Scientist: The target is the CxxH/CxxC protein: MARLLCKCGEYLSTVEAPNDVQLHVYTDKEWDDIINMGDLIDPLSIPDPKNEVWHCTNCGRIYVFNEDNTVKRIYSLEEDTEK

The starting binder is: GSPLYKVKVEIKKIKKDDTLYIITAGNTRIYIDKEYDDVYATIYRDGDPQQKFDKDMLENLPEVKSAVKNFDTDEDLIQVGIELLKNLGVRVEN

Predicted complex (target, then binder):
């Protein structure tokens, strides 16, 4: 859980559960492993994604974090200089 | 070595029992949020977020653990920010 000031000025927060900021992102192979766990899946048995991913609800920037919560990558819209 | 930076401190009451501390030195800015007993921090360099922290991470950082016994007072949280600056190699004036 944390908060982050996006470059657009929006203050992002994952303190509330659920929230609109954190995304659960899996590769197709990881997703296949999840859906093949059985006919009925315990939600608590679903593994966390490899990397934590947040999205800005205002400007759409994507923040990818390493396991130690350092920022791995920031993605912006190619036309972001116009917004 | 590196230049010494003056530390600028801003304290903003967001709402009852939610306080934001902004500790700035040079191109580095530390945001520390205290909401009741929870504490969060984020490091920015040149406006870009570098790392986020929850309370458990902060409490277990050796430099913070040595310098700050509790996360209760404004002075406690300001000191957390100063220790984070030092951990990043930012030299600060006393």

All structures and binding outcomes here are computed predictions, not measurements.

Is there any binding benefit from T42Q/G47S?

Colleague: None, it's a predicted liability. The binder's Thr42 hydrogen-bonds to the backbone of target Arg3, while Gly47 grazes target Lys7. The variant has no reliable pose, so its contacts are unknown, and either mutation could be responsible.

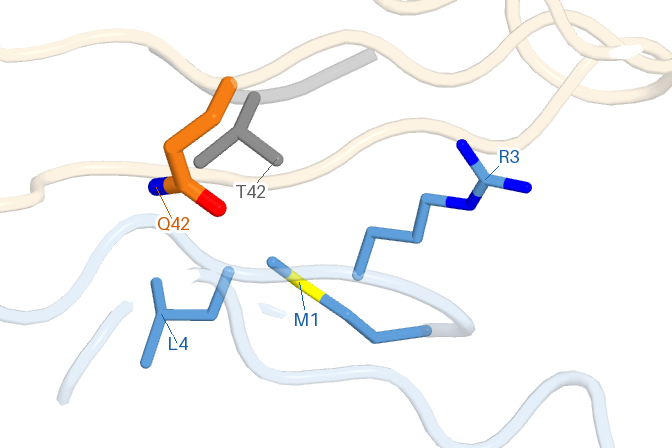
T42Q near target Met1, Arg3 and Leu4, with the old side chain gray, the new one orange and target residues blue. Here and below, any dashes link polar atoms that lie close in one sampled model; the description keeps to bonds found in a majority of the models.

Scientist: Consider D18P/Q51A. Does it raise, lower or preserve binding?

Colleague: It lowers predicted binding. Binder Asp18 forms a salt bridge with target Arg3, and Gln51 hydrogen-bonds to the backbone of target Asp68 while resting against Asn69 and Thr70. The new pose is uncertain, but proline may distort its strand, and alanine offers less to pack with.

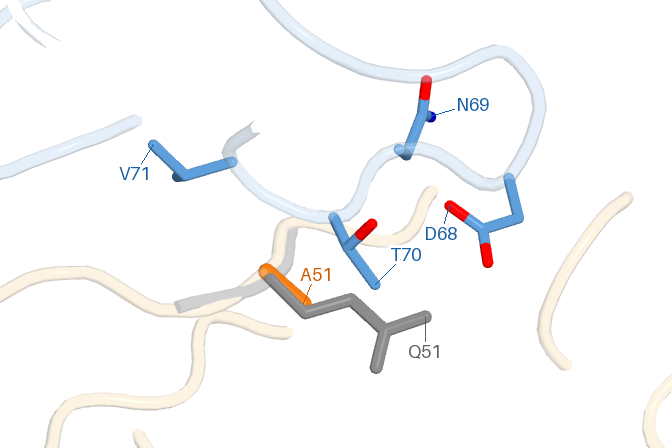
Q51A beside target Asp68, Asn69, Thr70 and Val71.

Scientist: Suppose someone swaps in D33M/D54R. Is that an upgrade?

Colleague: No, a large predicted downgrade, with no dependable pose. Binder Asp33 pairs with target Arg3 and hydrogen-bonds to target Tyr11, polar roles that methionine is ill suited to fill. Asp54 only brushes target Met1, although reversing its charge could also matter.

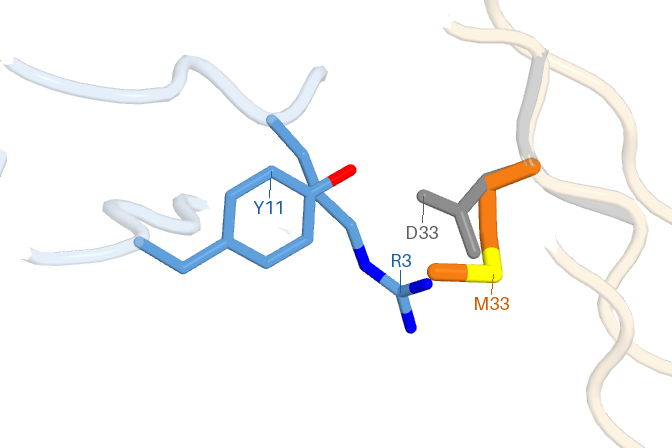
D33M laid onto the parent's pose, with target Arg3 and Tyr11.

Scientist: D33Q/Y44L would impair recognition of the target. True?

Colleague: True, modelled recognition suffers badly. Glutamine lacks the charge that Asp33 offers target Arg3. Leucine lacks the hydroxyl of Tyr44, which lies against target Leu5 and hydrogen-bonds to its backbone. Both losses are plausible causes, but the variant cannot be placed with confidence.

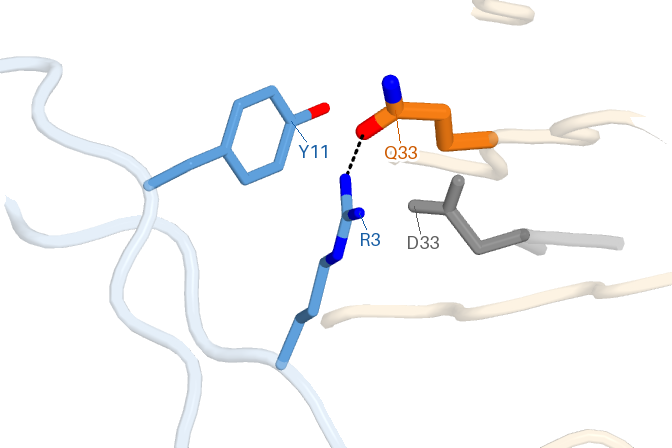
D33Q with target Arg3 and Tyr11.

Scientist: Does Y44A/M57L bring any benefit?

Colleague: None, binding is expected to weaken. Alanine removes the ring that meets target Leu5, and leucine reshapes a helix side chain that rests on target Asn69. Without a trustworthy pose or separate variants, I can't divide the blame.

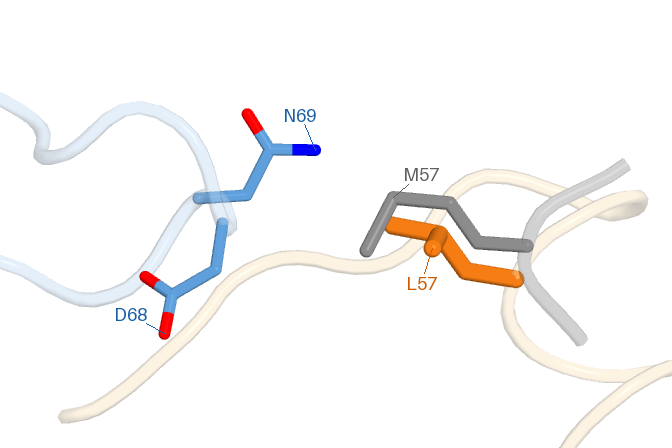
M57L near target Asp68 and Asn69.

Scientist: Does V64K/S66E raise, lower or preserve binding?

Colleague: It preserves predicted binding. Both positions lie in the binder's second helix and make no lasting target contact before or after. Elsewhere, binder Tyr40 loses its packing against target Met1 at little apparent cost. The parent sequence stays unchanged.

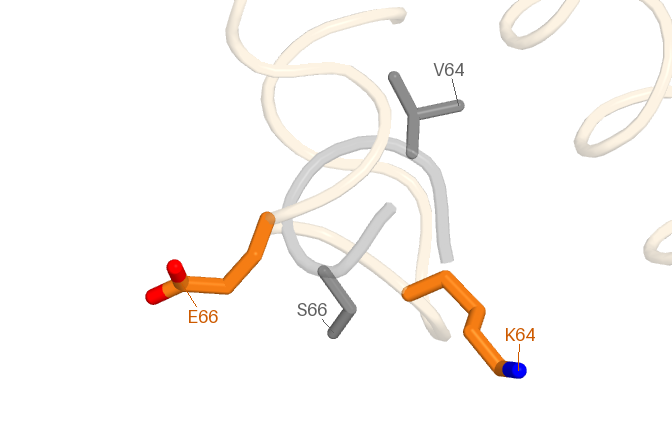
V64K/S66E with the old binder laid onto the new pose and no target residue close enough to draw.

Scientist: Would swapping in Y31F/P49Y be an upgrade?

Colleague: No, a steep computed downgrade. Binder Tyr31 leans on target Leu5, and Pro49 nestles against target Leu4, Tyr63 and Ile74. A bulky tyrosine may not fit where that compact ring sits, though no reliable pose emerges to confirm it.

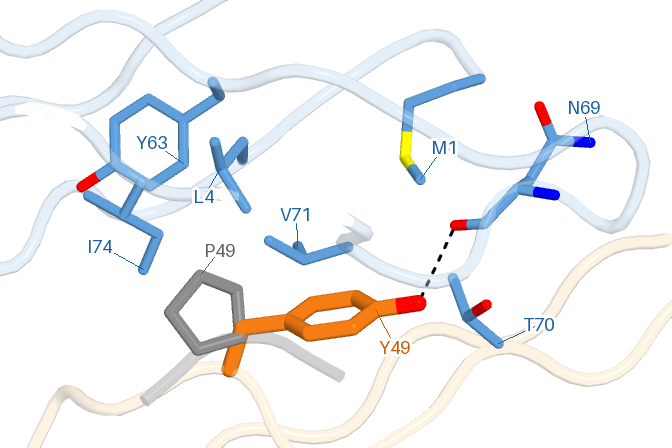
P49Y among target Met1, Leu4, Tyr63, Asn69, Thr70, Val71 and Ile74.

Scientist: Y31F alone would impair recognition. True?

Colleague: Not true, predicted recognition stays steady. Phenylalanine still packs against target Leu5, so the hydroxyl seems dispensable, and binder Pro49 picks up target Val71. This points to P49Y as the damaging half of the previous pair. Y31F is not carried forward.

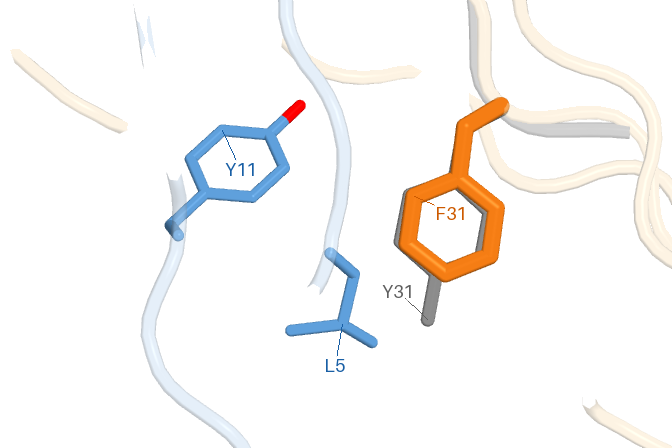
Y31F beside target Leu5 and Tyr11.

Scientist: Any binding benefit from D18R/Y31N?

Colleague: Yes, a predicted benefit, and this becomes the parent sequence. Position 18 gives up its salt bridge to target Arg3, and the new arginine packs against that residue despite their like charges. Asn31 loses the packing on target Leu5 and only skims Tyr11. Binder Asp33 stops packing against Arg3 but keeps its salt bridge. These contacts don't explain the gain, and neither mutation can be credited alone.

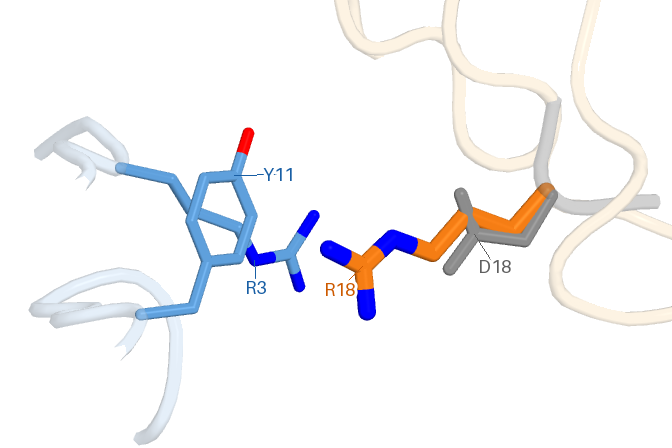
D18R with target Arg3 and Tyr11.

Scientist: Consider R29K/Q50L. Does binding rise, fall or hold?

Colleague: It rises in the prediction, so both mutations join the parent sequence. Position 29 stays positive and marginally in touch with target Leu5. Leu50 keeps glutamine's backbone-to-backbone hydrogen bond with target Val71. Leucine may suit that strand better, but the unchanged contacts leave the cause open.

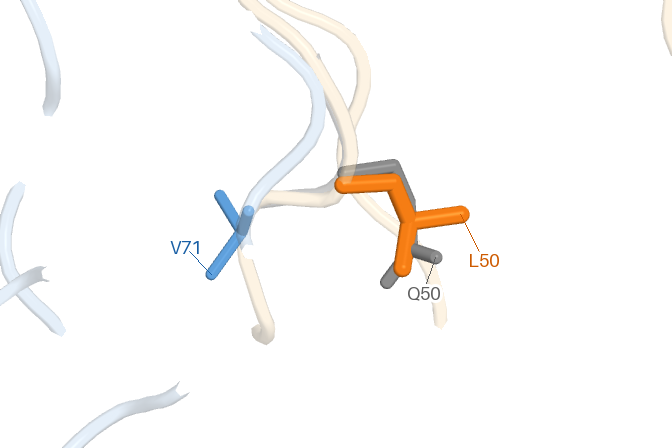
Q50L next to target Val71.

Scientist: Suppose T42S goes in. Is that an upgrade?

Colleague: Yes, a modelled upgrade, and it is kept. Serine loses threonine's hydrogen bond to the target Arg3 backbone and only lightly touches Arg3 and Leu4. Around it, binder Arg18 gains packing on target Tyr11, Tyr44 gains target Leu4, and Pro49 trades target Ile74 for Lys7. Removing a methyl group may let the neighbors settle more favorably.

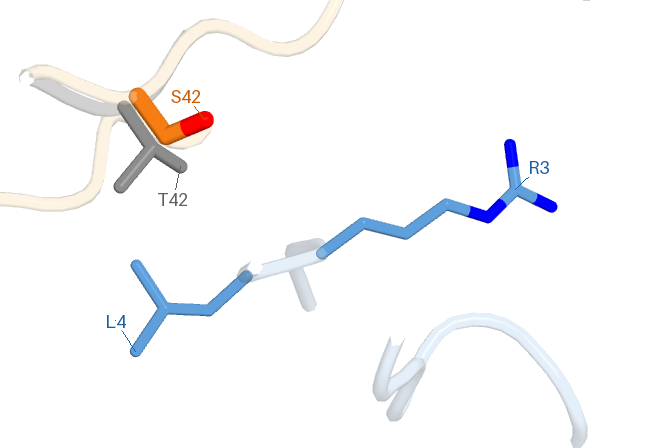
T42S beside target Arg3 and Leu4.

Scientist: Y44F/D54E would impair recognition. Is that true?

Colleague: True, and severely so in the prediction, which gives no convincing pose. Phenylalanine keeps the ring that meets target Leu4 and Leu5, but has no hydroxyl for the Leu5 backbone. Since binder Asp54 only grazes target Met1 and Asn69, and glutamate retains its charge, I suspect the hydroxyl, though this pair doesn't isolate it.

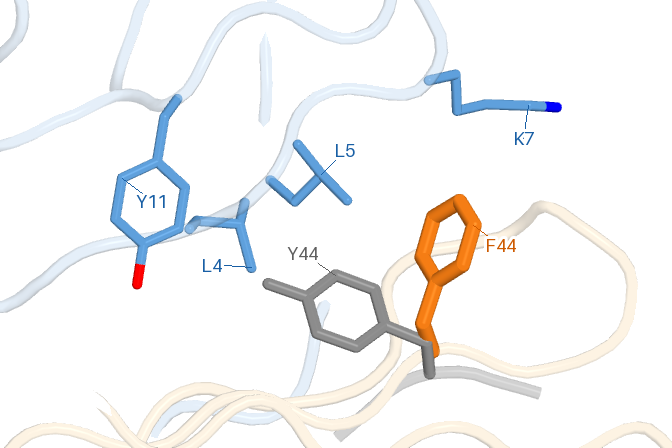
Y44F with target Leu4, Leu5, Lys7 and Tyr11.

Scientist: Is anything gained from D33L/E35R?

Colleague: Nothing, it's a major predicted liability. Binder Asp33 and Glu35 both form salt bridges with target Arg3 from the third strand. The variant removes one negative charge and reverses the other, probably turning attraction into repulsion. Its placement on the target is unresolved.

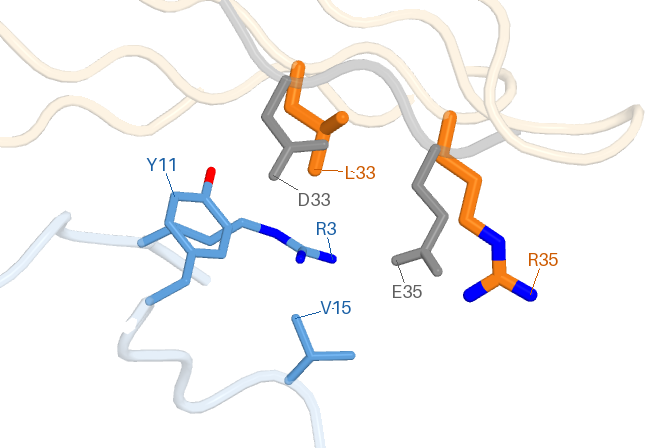
D33L/E35R near target Arg3, Tyr11 and Val15.

Scientist: Take K52A/E93I. Does it raise, lower or preserve binding?

Colleague: It sharply lowers computed binding. The binder's Lys52 packs against target Ala2, Trp54, Phe65 and Asn69, forms a salt bridge with the target's Glu52, and hydrogen-bonds to Asn69. Alanine retains only the backbone-to-backbone bond with Asn69. Binder Arg18 also loses its packing, and Tyr40 exchanges target Met1 for Arg3. Position 93 has no stable target contact either way, so losing the lysine is the likelier cause.

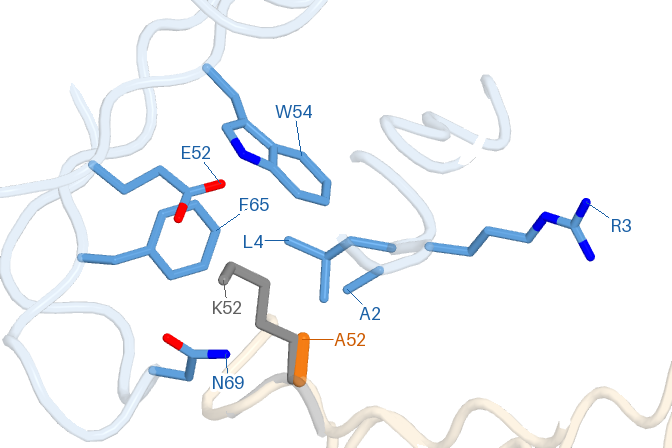
K52A among target Ala2, Arg3, Leu4, Glu52, Trp54, Phe65 and Asn69.

Scientist: Would E35P be an upgrade?

Colleague: No, a predicted downgrade. The salt bridge to target Arg3 disappears, proline makes no lasting contact in its place, and binder Arg18 no longer packs against target Tyr11. This suggests the acid is useful, although proline may also disturb the strand.

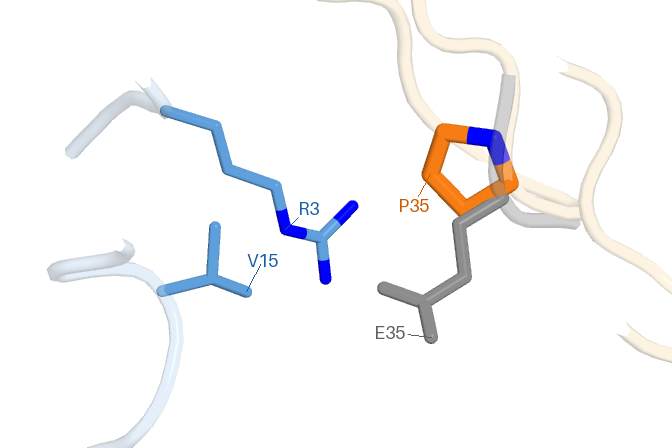
E35P near target Arg3 and Val15.

Scientist: L20D/S42N would impair recognition. True?

Colleague: True, expected recognition drops greatly. Yet Asn42 restores the hydrogen bond to the target Arg3 backbone and packs against Leu4. Meanwhile, binder Arg18 loses target Tyr11, and Pro49 returns from target Lys7 to Ile74, partly undoing the rearrangement seen with serine. Asp20, like leucine, just brushes target Tyr11, but its charge may unsettle the binder's strand. Either mutation could account for the drop.

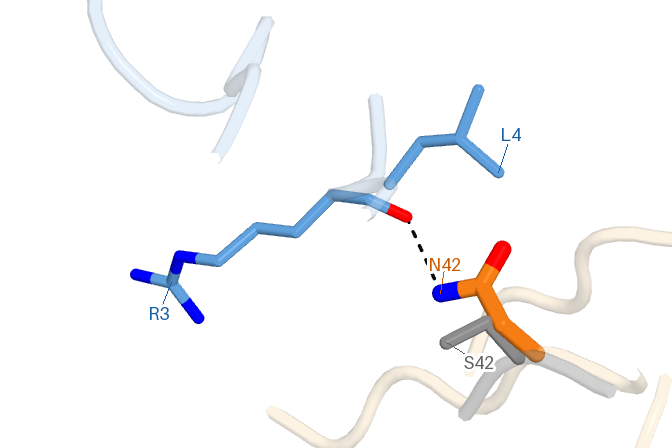
S42N beside target Arg3 and Leu4.

Scientist: Which design comes out best overall?

Colleague: The one carrying D18R/R29K/Y31N/T42S/Q50L, with a confidently modelled interface and far better predicted binding than the start: GSPLYKVKVEIKKIKKDRTLYIITAGNTKINIDKEYDDVYASIYRDGDPLQKFDKDMLENLPEVKSAVKNFDTDEDLIQVGIELLKNLGVRVEN

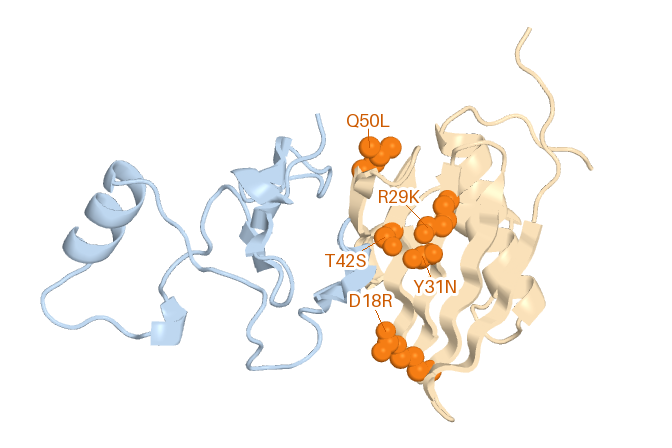
The whole final complex, with the target pale blue, the binder pale orange and side chains that differ from the start as orange spheres.

Scientist: So what does this target want from a binder?

Colleague: The predictions favor acidic side chains at binder positions 33 and 35, facing target Arg3, and a tyrosine at 44, offering both a ring and a hydroxyl to target Leu5. They favor compact proline at 49 against target Leu4 and Tyr63, and lysine at 52, whose long chain meets target Trp54 and Phe65 while its charge pairs with target Glu52.

Binder positions 50 and 52 also bond backbone to backbone with target Val71 and Asn69. Tyr40, Asp48, Gln51 and Met57 complete the binder's side of the interface, though their individual worth is untested.

Small serine is preferred at 42, even at the cost of a hydrogen bond, while Arg18 with Asn31, and Lys29 with Leu50, are supported only as pairs. The predictions argue against removing the acids at 33 and 35, replacing Tyr44, putting a bulky ring at 49 or truncating Lys52, with the caution that most of those lessons come from paired mutations.